Side-chain swaps in a minibinder against a DUF2533 protein

The target is a DUF2533 domain-containing protein from Bacillaceae.

Target sequence: MEEVHKAISRHSQGQHEEVRTFIQLDASREQKIEEAITKCENKQPFSVSKINEITIKMNTMAKKVNLPLRQSVTPEMVREFVEKKNNG

Starting binder sequence: MSEREEYEEIRKEILEQLIELEKKIEELKNKKEKSEEEIKNLSEEIKKIKKEIKERADRLKEISKSQGLSGAPDQYKKLAEILEKDIKN

Structure prediction before any mutation:
Amino acid sequence: MEEVHKAISRHSQGQHEEVRTFIQLDASREQKIEEAITKCENKQPFSVSKINEITIKMNTMAKKVNLPLRQSVTPEMVREFVEKKNNG
Amino acid sequence: MSEREEYEEIRKEILEQLIELEKKIEELKNKKEKSEEEIKNLSEEIKKIKKEIKERADRLKEISKSQGLSGAPDQYKKLAEILEKDIKN
Repeated sequence: MEEVHKAISRHSQGQHEEVRTFIQLDASREQKIEEAITKCENKQPFSVSKINEITIKMNTMAKKVNLPLRQSVTPEMVREFVEKKNNG
Repeated sequence: MSEREEYEEIRKEILEQLIELEKKIEELKNKKEKSEEEIKNLSEEIKKIKKEIKERADRLKEISKSQGLSGAPDQYKKLAEILEKDIKN
């Protein structure tokens, strides 16, 4: 049965696939940030752990291609952002 | 109009442009037979998209200083550079 992709082709094309994955992870990370912000705005409990699980995956890939690393998101960052939005 | 709303809008535009950039580069890289006009048009589109990503990333960096978010803007510029390097192969 063919369940195996026809082998990861060659090395140079793997960099494009890693970049595509990185972009997808970035979009997912921003979605989780939005979820945490919405919960914080609604005075509901929120977590940054899922955001930072993605942050770790992104940073692992960033190291492979010598990209700058992403900062972890802290609950204080989320609260500060919501406070600025409400005051602004 | 808020900085958060502007940040999200610019971020979404950059991500869409990165996807478009990758598609254009793949198109240029994988087609063995391209007319001179096709090569020129793709190259100009790639150059324009890279410039727009750089400009948007610079704006995002200004906004993110006040938001305390990560240094994603520098990553976007480097991602565009990485994608472009594959064209020379």

All structures and effects on binding here are computed predictions, not measurements.

1. Problem: What happens to affinity when Arg11Lys is introduced into the binder? Solution: Predicted affinity holds steady. The swap keeps a positive charge in helix 1, and neither the start nor the variant has a reliable placement on the target from which to read contacts. The start remains the running best.

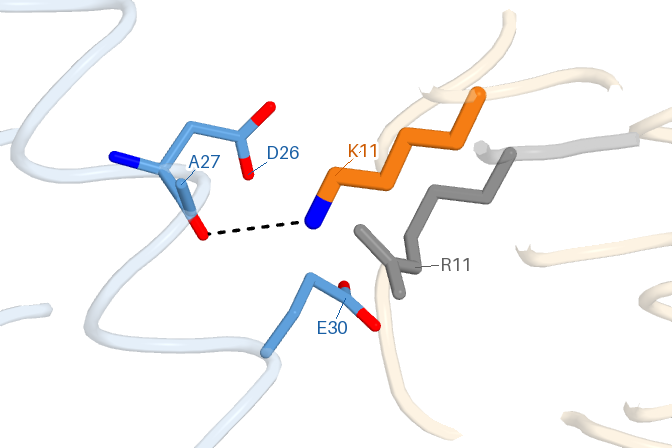
Arg11Lys, with the old side chain in gray, the new one in orange, and target Asp26, Ala27 and Glu30 in blue. Throughout, dashed lines are the polar contacts of just the one model drawn; the description keeps to bonds found in a majority of the models.

2. Problem: What does Leu69Met do to affinity for the target? Solution: It leaves predicted affinity about the same. This binder loop position trades a branched hydrophobic side chain for a longer, more flexible one, and the binding mode stays uncertain.

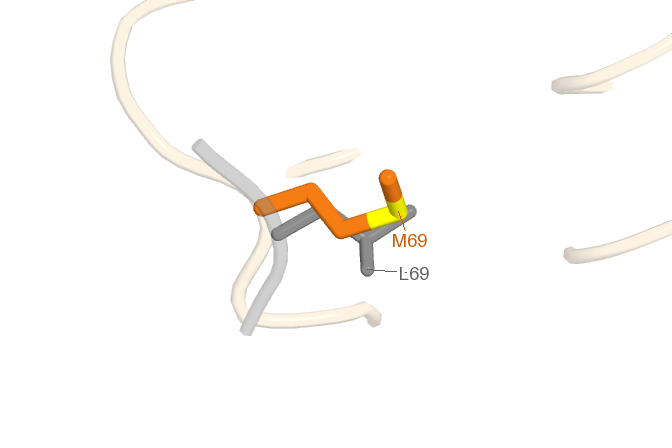
Leu69Met, with the old binder laid onto the new pose and no target residue near enough to draw.

3. Problem: Relative to the running best, would Leu18Phe/Ser66Asn be expected to raise or lower binding? Solution: Neither; predicted binding is roughly unchanged. An aromatic ring in the binder's helix 1 and an amide in its helix 2 still yield no dependable complex.

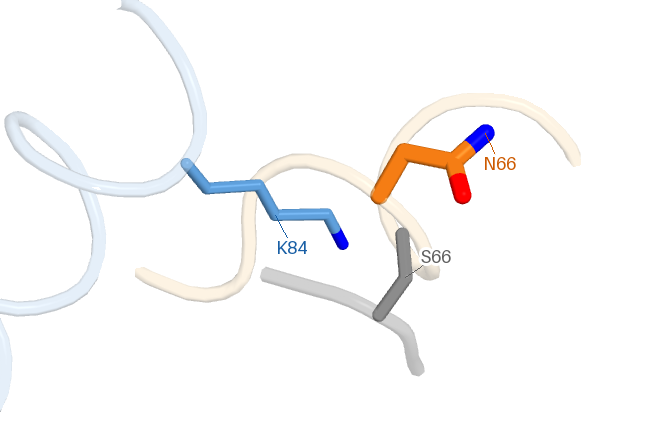
Ser66Asn, shown with target Lys84.

4. Problem: What would you expect if Gln67Trp were applied to the binder? Solution: Expect roughly unchanged binding. A large aromatic group replaces a polar one in helix 2 without settling where the binder sits.

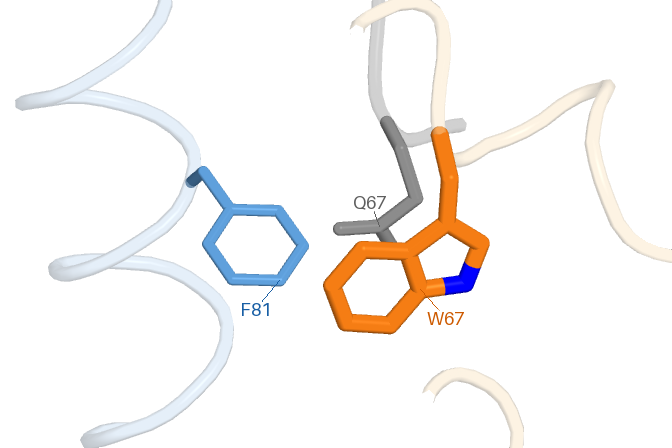
Gln67Trp, shown with target Phe81.

5. Problem: Binding-wise, how would ordering Gln75Asp turn out? Solution: It is predicted to make little difference. The swap shortens a side chain in the binder's helix 3 and makes it negative, but the docking remains too uncertain to interpret.

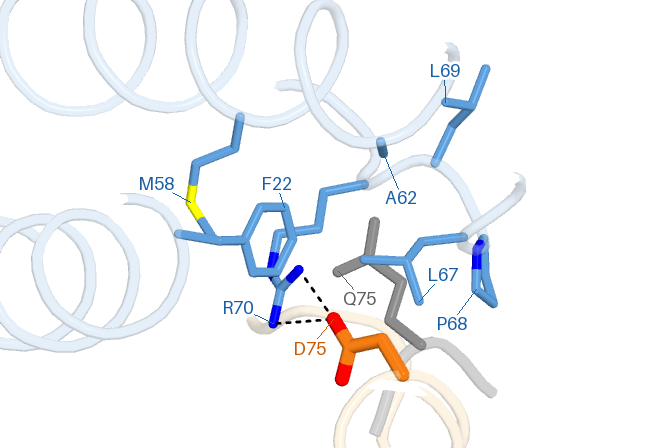
Gln75Asp, with target residues including Phe22, Met58, Leu67 and Arg70.

6. Problem: Does Gln75Glu leave binding unchanged? Solution: Yes, predicted binding is about the same. Glutamate adds the negative charge while keeping glutamine's length, and it too leaves the pose unresolved. The start is still the running best.

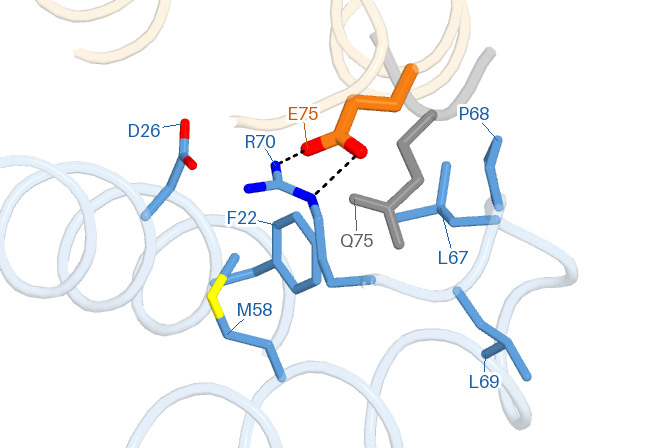
Gln75Glu, with target residues including Phe22, Asp26, Leu67 and Arg70.

7. Problem: What happens to affinity when Glu26Leu/Tyr76Glu is introduced into the binder? Solution: Predicted affinity falls. Helix 1 loses an acid, while helix 3 gains one in place of an aromatic ring. With no trustworthy pose before or after, contacts cannot explain the drop, and neither swap can be blamed alone.

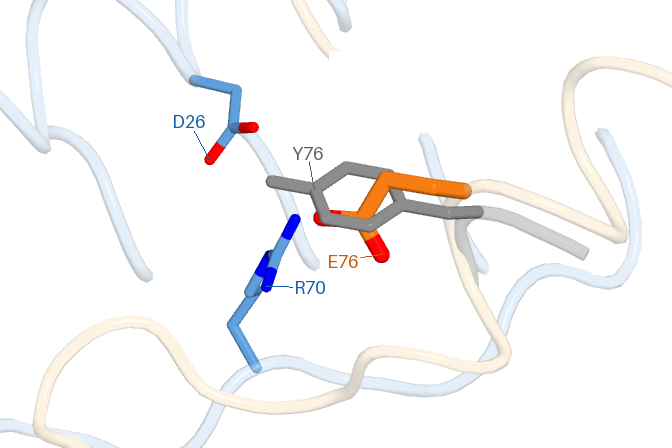
Tyr76Glu, shown with target Asp26 and Arg70.

8. Problem: What does Leu69Ile do to affinity for the target? Solution: It raises predicted affinity. The binder now takes a well-defined position, with Ile69 in its loop nestled against target Ile33, Ile37, Val73 and Phe81. Leucine and methionine are also hydrophobic yet give no such pose, so this patch probably favors isoleucine's shape, which branches next to the backbone. This variant becomes the running best.

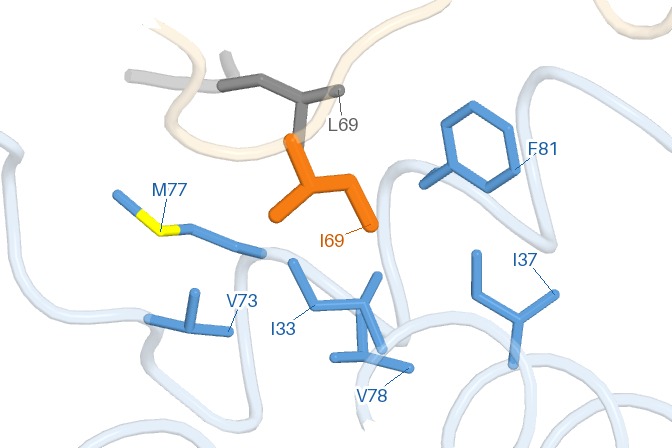
Leu69Ile, with target residues including Ile33, Ile37, Val73 and Phe81.

9. Problem: Relative to the running best, would Ser70Gly be expected to raise or lower binding? Solution: Raise it, according to the prediction. In the binder's loop, Ser70 hydrogen-bonds to target Arg29 through both backbone and side chain, and it touches target Gln71 and bonds to that residue's backbone. Glycine keeps only the backbone bond to Arg29, so the contacts do not explain the gain. The swap is carried forward.

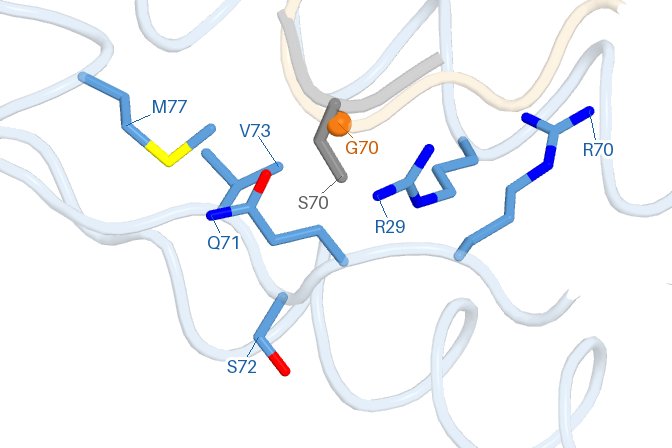
Ser70Gly, with target residues including Arg29, Gln71 and Val73.

10. Problem: What would you expect if Glu22Ile were applied to the binder? Solution: Expect stronger binding. Glu22, in helix 1, forms a salt bridge with target Arg20, whereas isoleucine lies against target His16, Val19 and Arg20. Binder Glu26 takes over the salt bridge, binder Lys29 gains a hydrogen bond to target Ser12, and target His16 meets binder Ile25 while parting from binder Leu83. The benefit plausibly comes from adding nonpolar packing while the arginine keeps an acidic partner. The swap joins the running best.

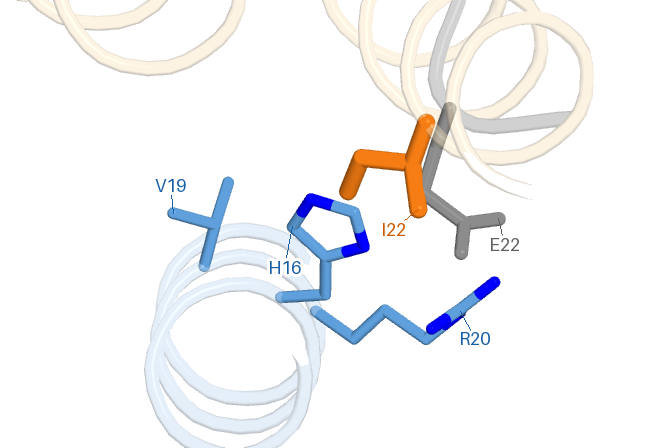
Glu22Ile, shown with target His16, Val19 and Arg20.

11. Problem: Binding-wise, how would ordering Tyr76Asn/Leu83Trp turn out? Solution: You would probably regret it, as predicted binding gets far worse. In the binder's helix 3, Tyr76 rests on target Asp26 and hydrogen-bonds to it and to target Arg70, while Leu83 touches target Val19. The variant loses any reliable pose and is dropped. Asparagine may be too short or tryptophan too bulky, but their effects cannot be separated.

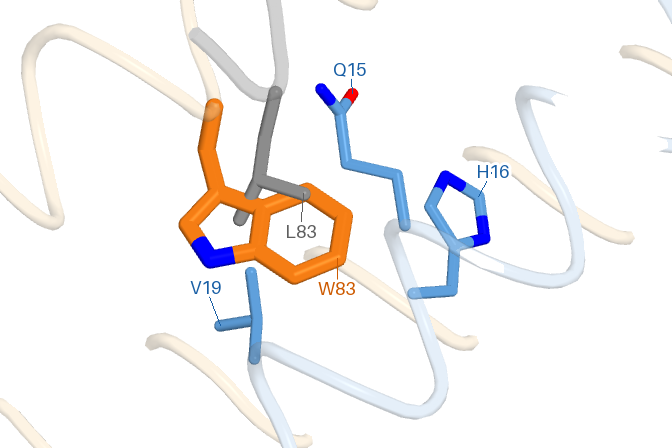
Leu83Trp, with the variant laid onto the earlier design's pose beside target Gln15, His16 and Val19.

12. Problem: Does Asp86Asn leave binding unchanged? Solution: Yes, predicted binding hardly moves. Asp86, in the binder's helix 3, sits against target Ser12 and hydrogen-bonds to it and to target His16, whereas asparagine only grazes target Gln15. Those bonds appear to contribute little, perhaps because water can replace them. The running best keeps Asp86.

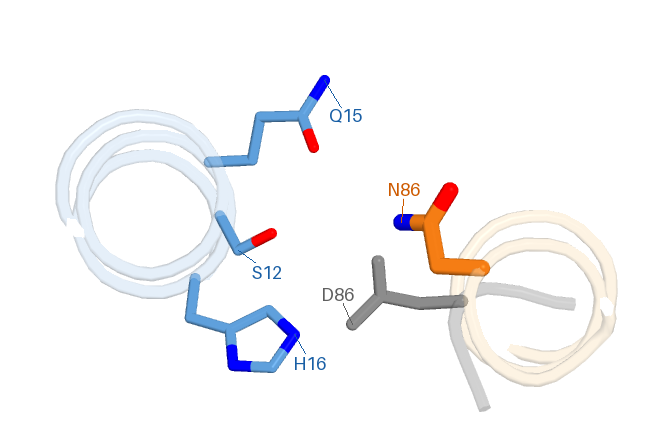
Asp86Asn, shown with target Ser12, Gln15 and His16.

13. Problem: What happens to affinity when Gly70Ser is introduced into the binder? Solution: Predicted affinity holds steady. Serine restores its extra hydrogen bonds to target Arg29 and Gln71 and its packing against the latter, while binder Glu8 loses contact with target Glu30. Glycine's earlier advantage does not show with binder Ile22 present, so it may depend on context. Gly70 stays.

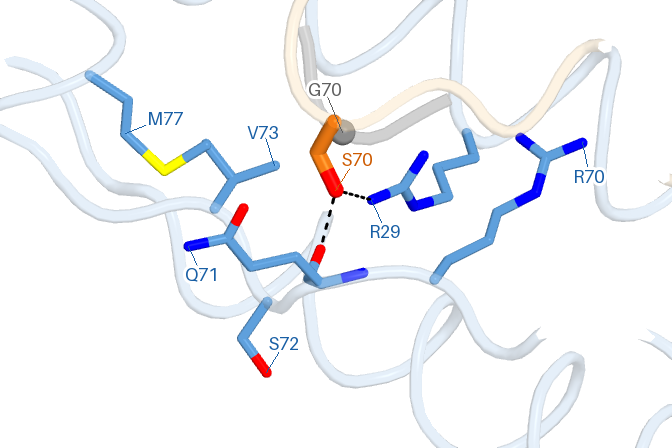
Gly70Ser, with target residues including Arg29, Gln71 and Val73.

14. Problem: What does Glu26Lys in the binder do to affinity? Solution: It lowers predicted affinity. Glu26, in helix 1, hydrogen-bonds to target His16 and pairs with target Arg20. Lysine still touches the histidine but loses both polar interactions and brings a positive charge near the arginine. That likely outweighs the new contacts of binder Ile19 with target Arg20 and binder Leu83 with target His16. Glu26 stays.

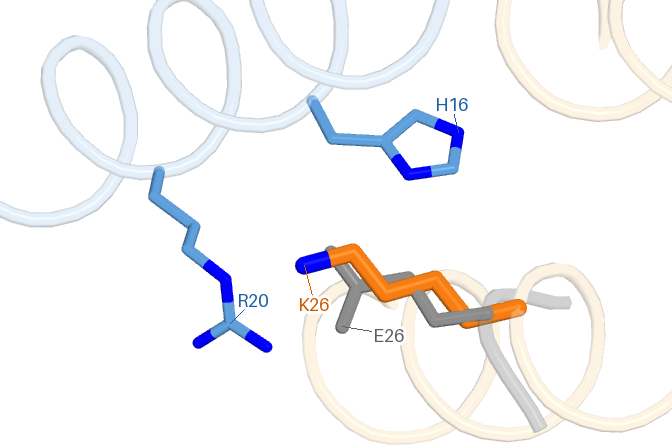
Glu26Lys, shown with target His16 and Arg20.

15. Problem: Relative to the running best, would Ile22Phe/Lys29Arg be expected to raise or lower binding? Solution: Lower it, by a large predicted margin. In the binder's helix 1, Phe22 keeps isoleucine's contacts with target His16 and Val19 but trades Arg20 for Gln15, and position 29 moves its hydrogen bond from target Ser12 to Gln15. Binder Ile25 and Glu26 both lose target His16, although binder Ile82 gains target Leu67. The larger side chains may unseat this stretch of helix, but neither swap is tested alone, and neither is kept.

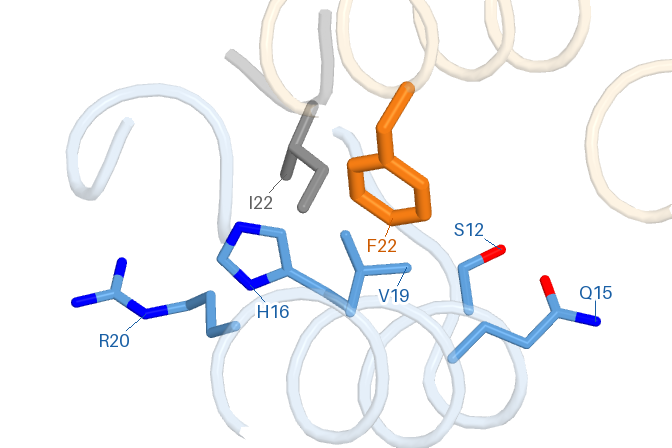
Ile22Phe, with target residues including Gln15, His16, Val19 and Arg20.

16. Problem: What would you expect if Gln75Phe/Ala80Met were applied to the binder? Solution: Expect stronger binding. Gln75, in helix 3, touches target Phe22, Pro68 and Arg70, hydrogen-bonding to the arginine and the proline's backbone. Phenylalanine gives up those bonds and settles among target Phe22, Met58, Leu67 and Arg70. Binder Ala72 gains target Pro68 and Arg70, and binder Ile82 gains target Leu67; binder Glu8 leaves target Glu30, and binder Tyr76 loses its bond to target Arg70. The ring seems suited to this largely nonpolar pocket. Binder position 80 makes no lasting target contact before or after, but methionine could help indirectly, so the credit belongs to the pair. Both are carried forward.

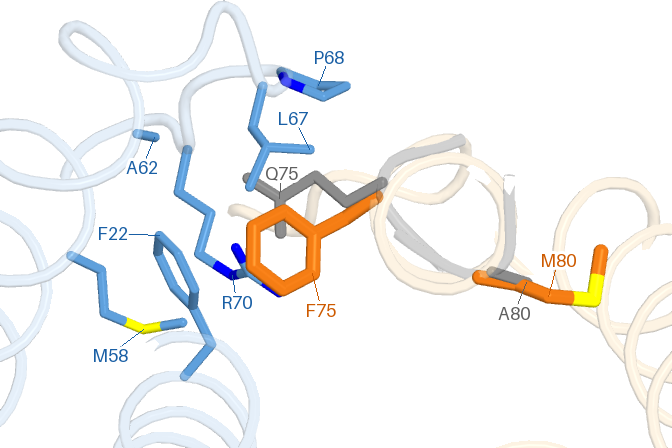
Gln75Phe/Ala80Met, with target residues including Phe22, Met58, Leu67 and Arg70.

17. Problem: Binding-wise, how would ordering Gln17Asn turn out? Solution: Predicted binding is essentially unchanged. Neither amide makes a persistent target contact from this spot in the binder's helix 1, which is probably why length matters little. Gln17 stays.

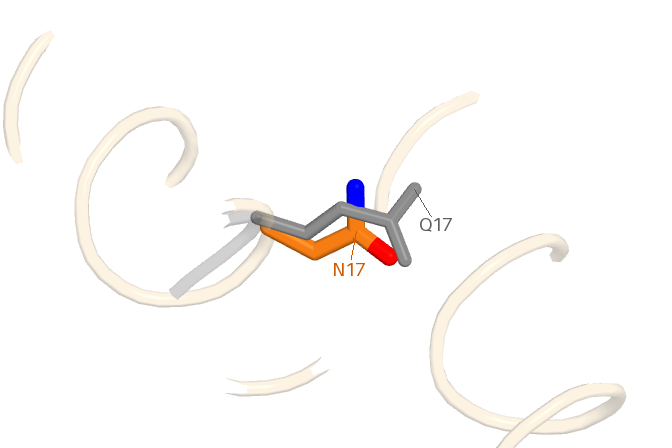
Gln17Asn, with no target residue near enough to draw.

18. Problem: Does Ala72Trp leave binding unchanged? Solution: No, predicted binding goes down sharply. Ala72, in the binder's loop, fits against target Pro68 and Arg70. Tryptophan merely brushes target Leu69 and Arg70, and binder Phe75 loses target Leu67. The site appears too tight for an indole ring, so Ala72 stays.

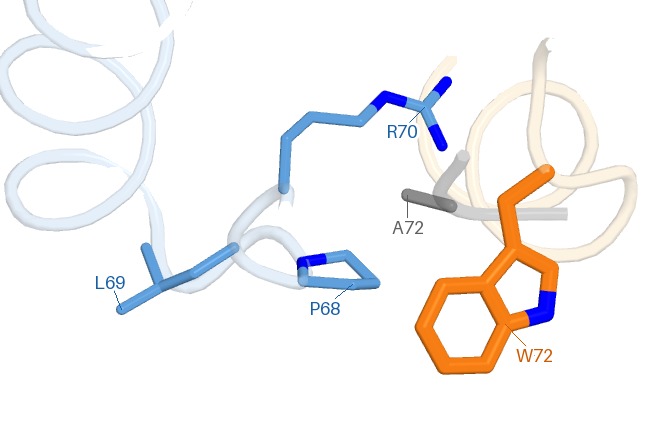
Ala72Trp, shown with target Pro68, Leu69 and Arg70.

19. Problem: What happens to affinity when Arg4Tyr is introduced into the binder? Solution: Predicted affinity falls. Arg4, in helix 1, forms salt bridges with target Glu30 and Glu34 and leans on target Phe81. Tyrosine keeps Phe81 and adds target Ile37 but forfeits the bridges. Binder Glu8 and Tyr76 regain target Glu30 and Arg70, respectively, while binder Ala72 loses target Pro68. The added packing apparently cannot replace charge pairing, and Arg4 stays.

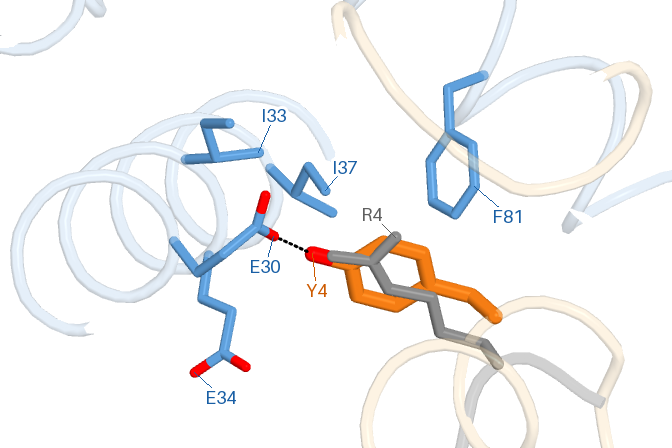
Arg4Tyr, with target residues including Glu30, Glu34, Ile37 and Phe81.

The best design overall is variant 16, which carries Glu22Ile/Leu69Ile/Ser70Gly/Gln75Phe/Ala80Met. Its interface is confidently modelled, and it is predicted to bind far better than the start.

Final binder sequence: MSEREEYEEIRKEILEQLIELIKKIEELKNKKEKSEEEIKNLSEEIKKIKKEIKERADRLKEISKSQGIGGAPDFYKKLMEILEKDIKN

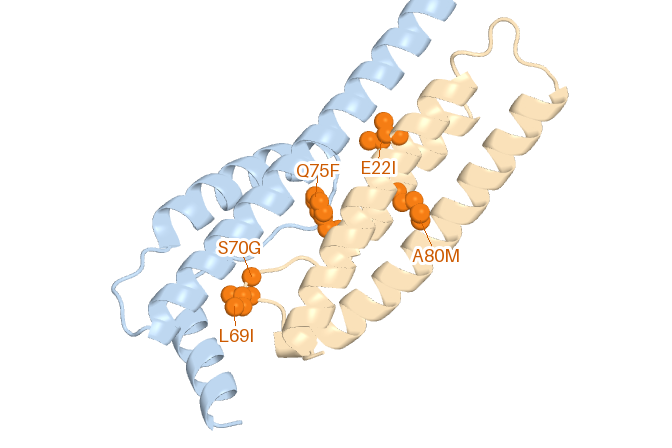
The whole final complex, with the target in pale blue, the binder in pale orange and the side chains that differ from the start as orange spheres.

The predictions favor a binder with well-fitted hydrophobic side chains at three sites: Ile69 on the patch around target Ile33, Ile37, Val73 and Phe81; Ile22 against target His16, Val19 and Arg20; and Phe75, tested only alongside Met80, among target Phe22, Met58 and Leu67. Binder Leu15 and Ile19 add packing on target Ile23, as do binder Leu79 and Leu83 on target Val19.

Around these, the predictions favor complementary charges, with binder Arg4 facing target Glu30 and Glu34, and binder Glu26 facing target Arg20. Target Asp26 pairs with binder Arg11 and hydrogen-bonds to binder Tyr76. The binder's loop does well with glycine or serine at 70 and alanine at 72, while the hydrogen bonds of its Asp86 seem dispensable.

The predictions argue against tryptophan at binder position 72, a positive charge at 26 and tyrosine in place of arginine at 4. They also disfavor Glu26Leu/Tyr76Glu, Tyr76Asn/Leu83Trp and Ile22Phe/Lys29Arg, each judged only as a pair.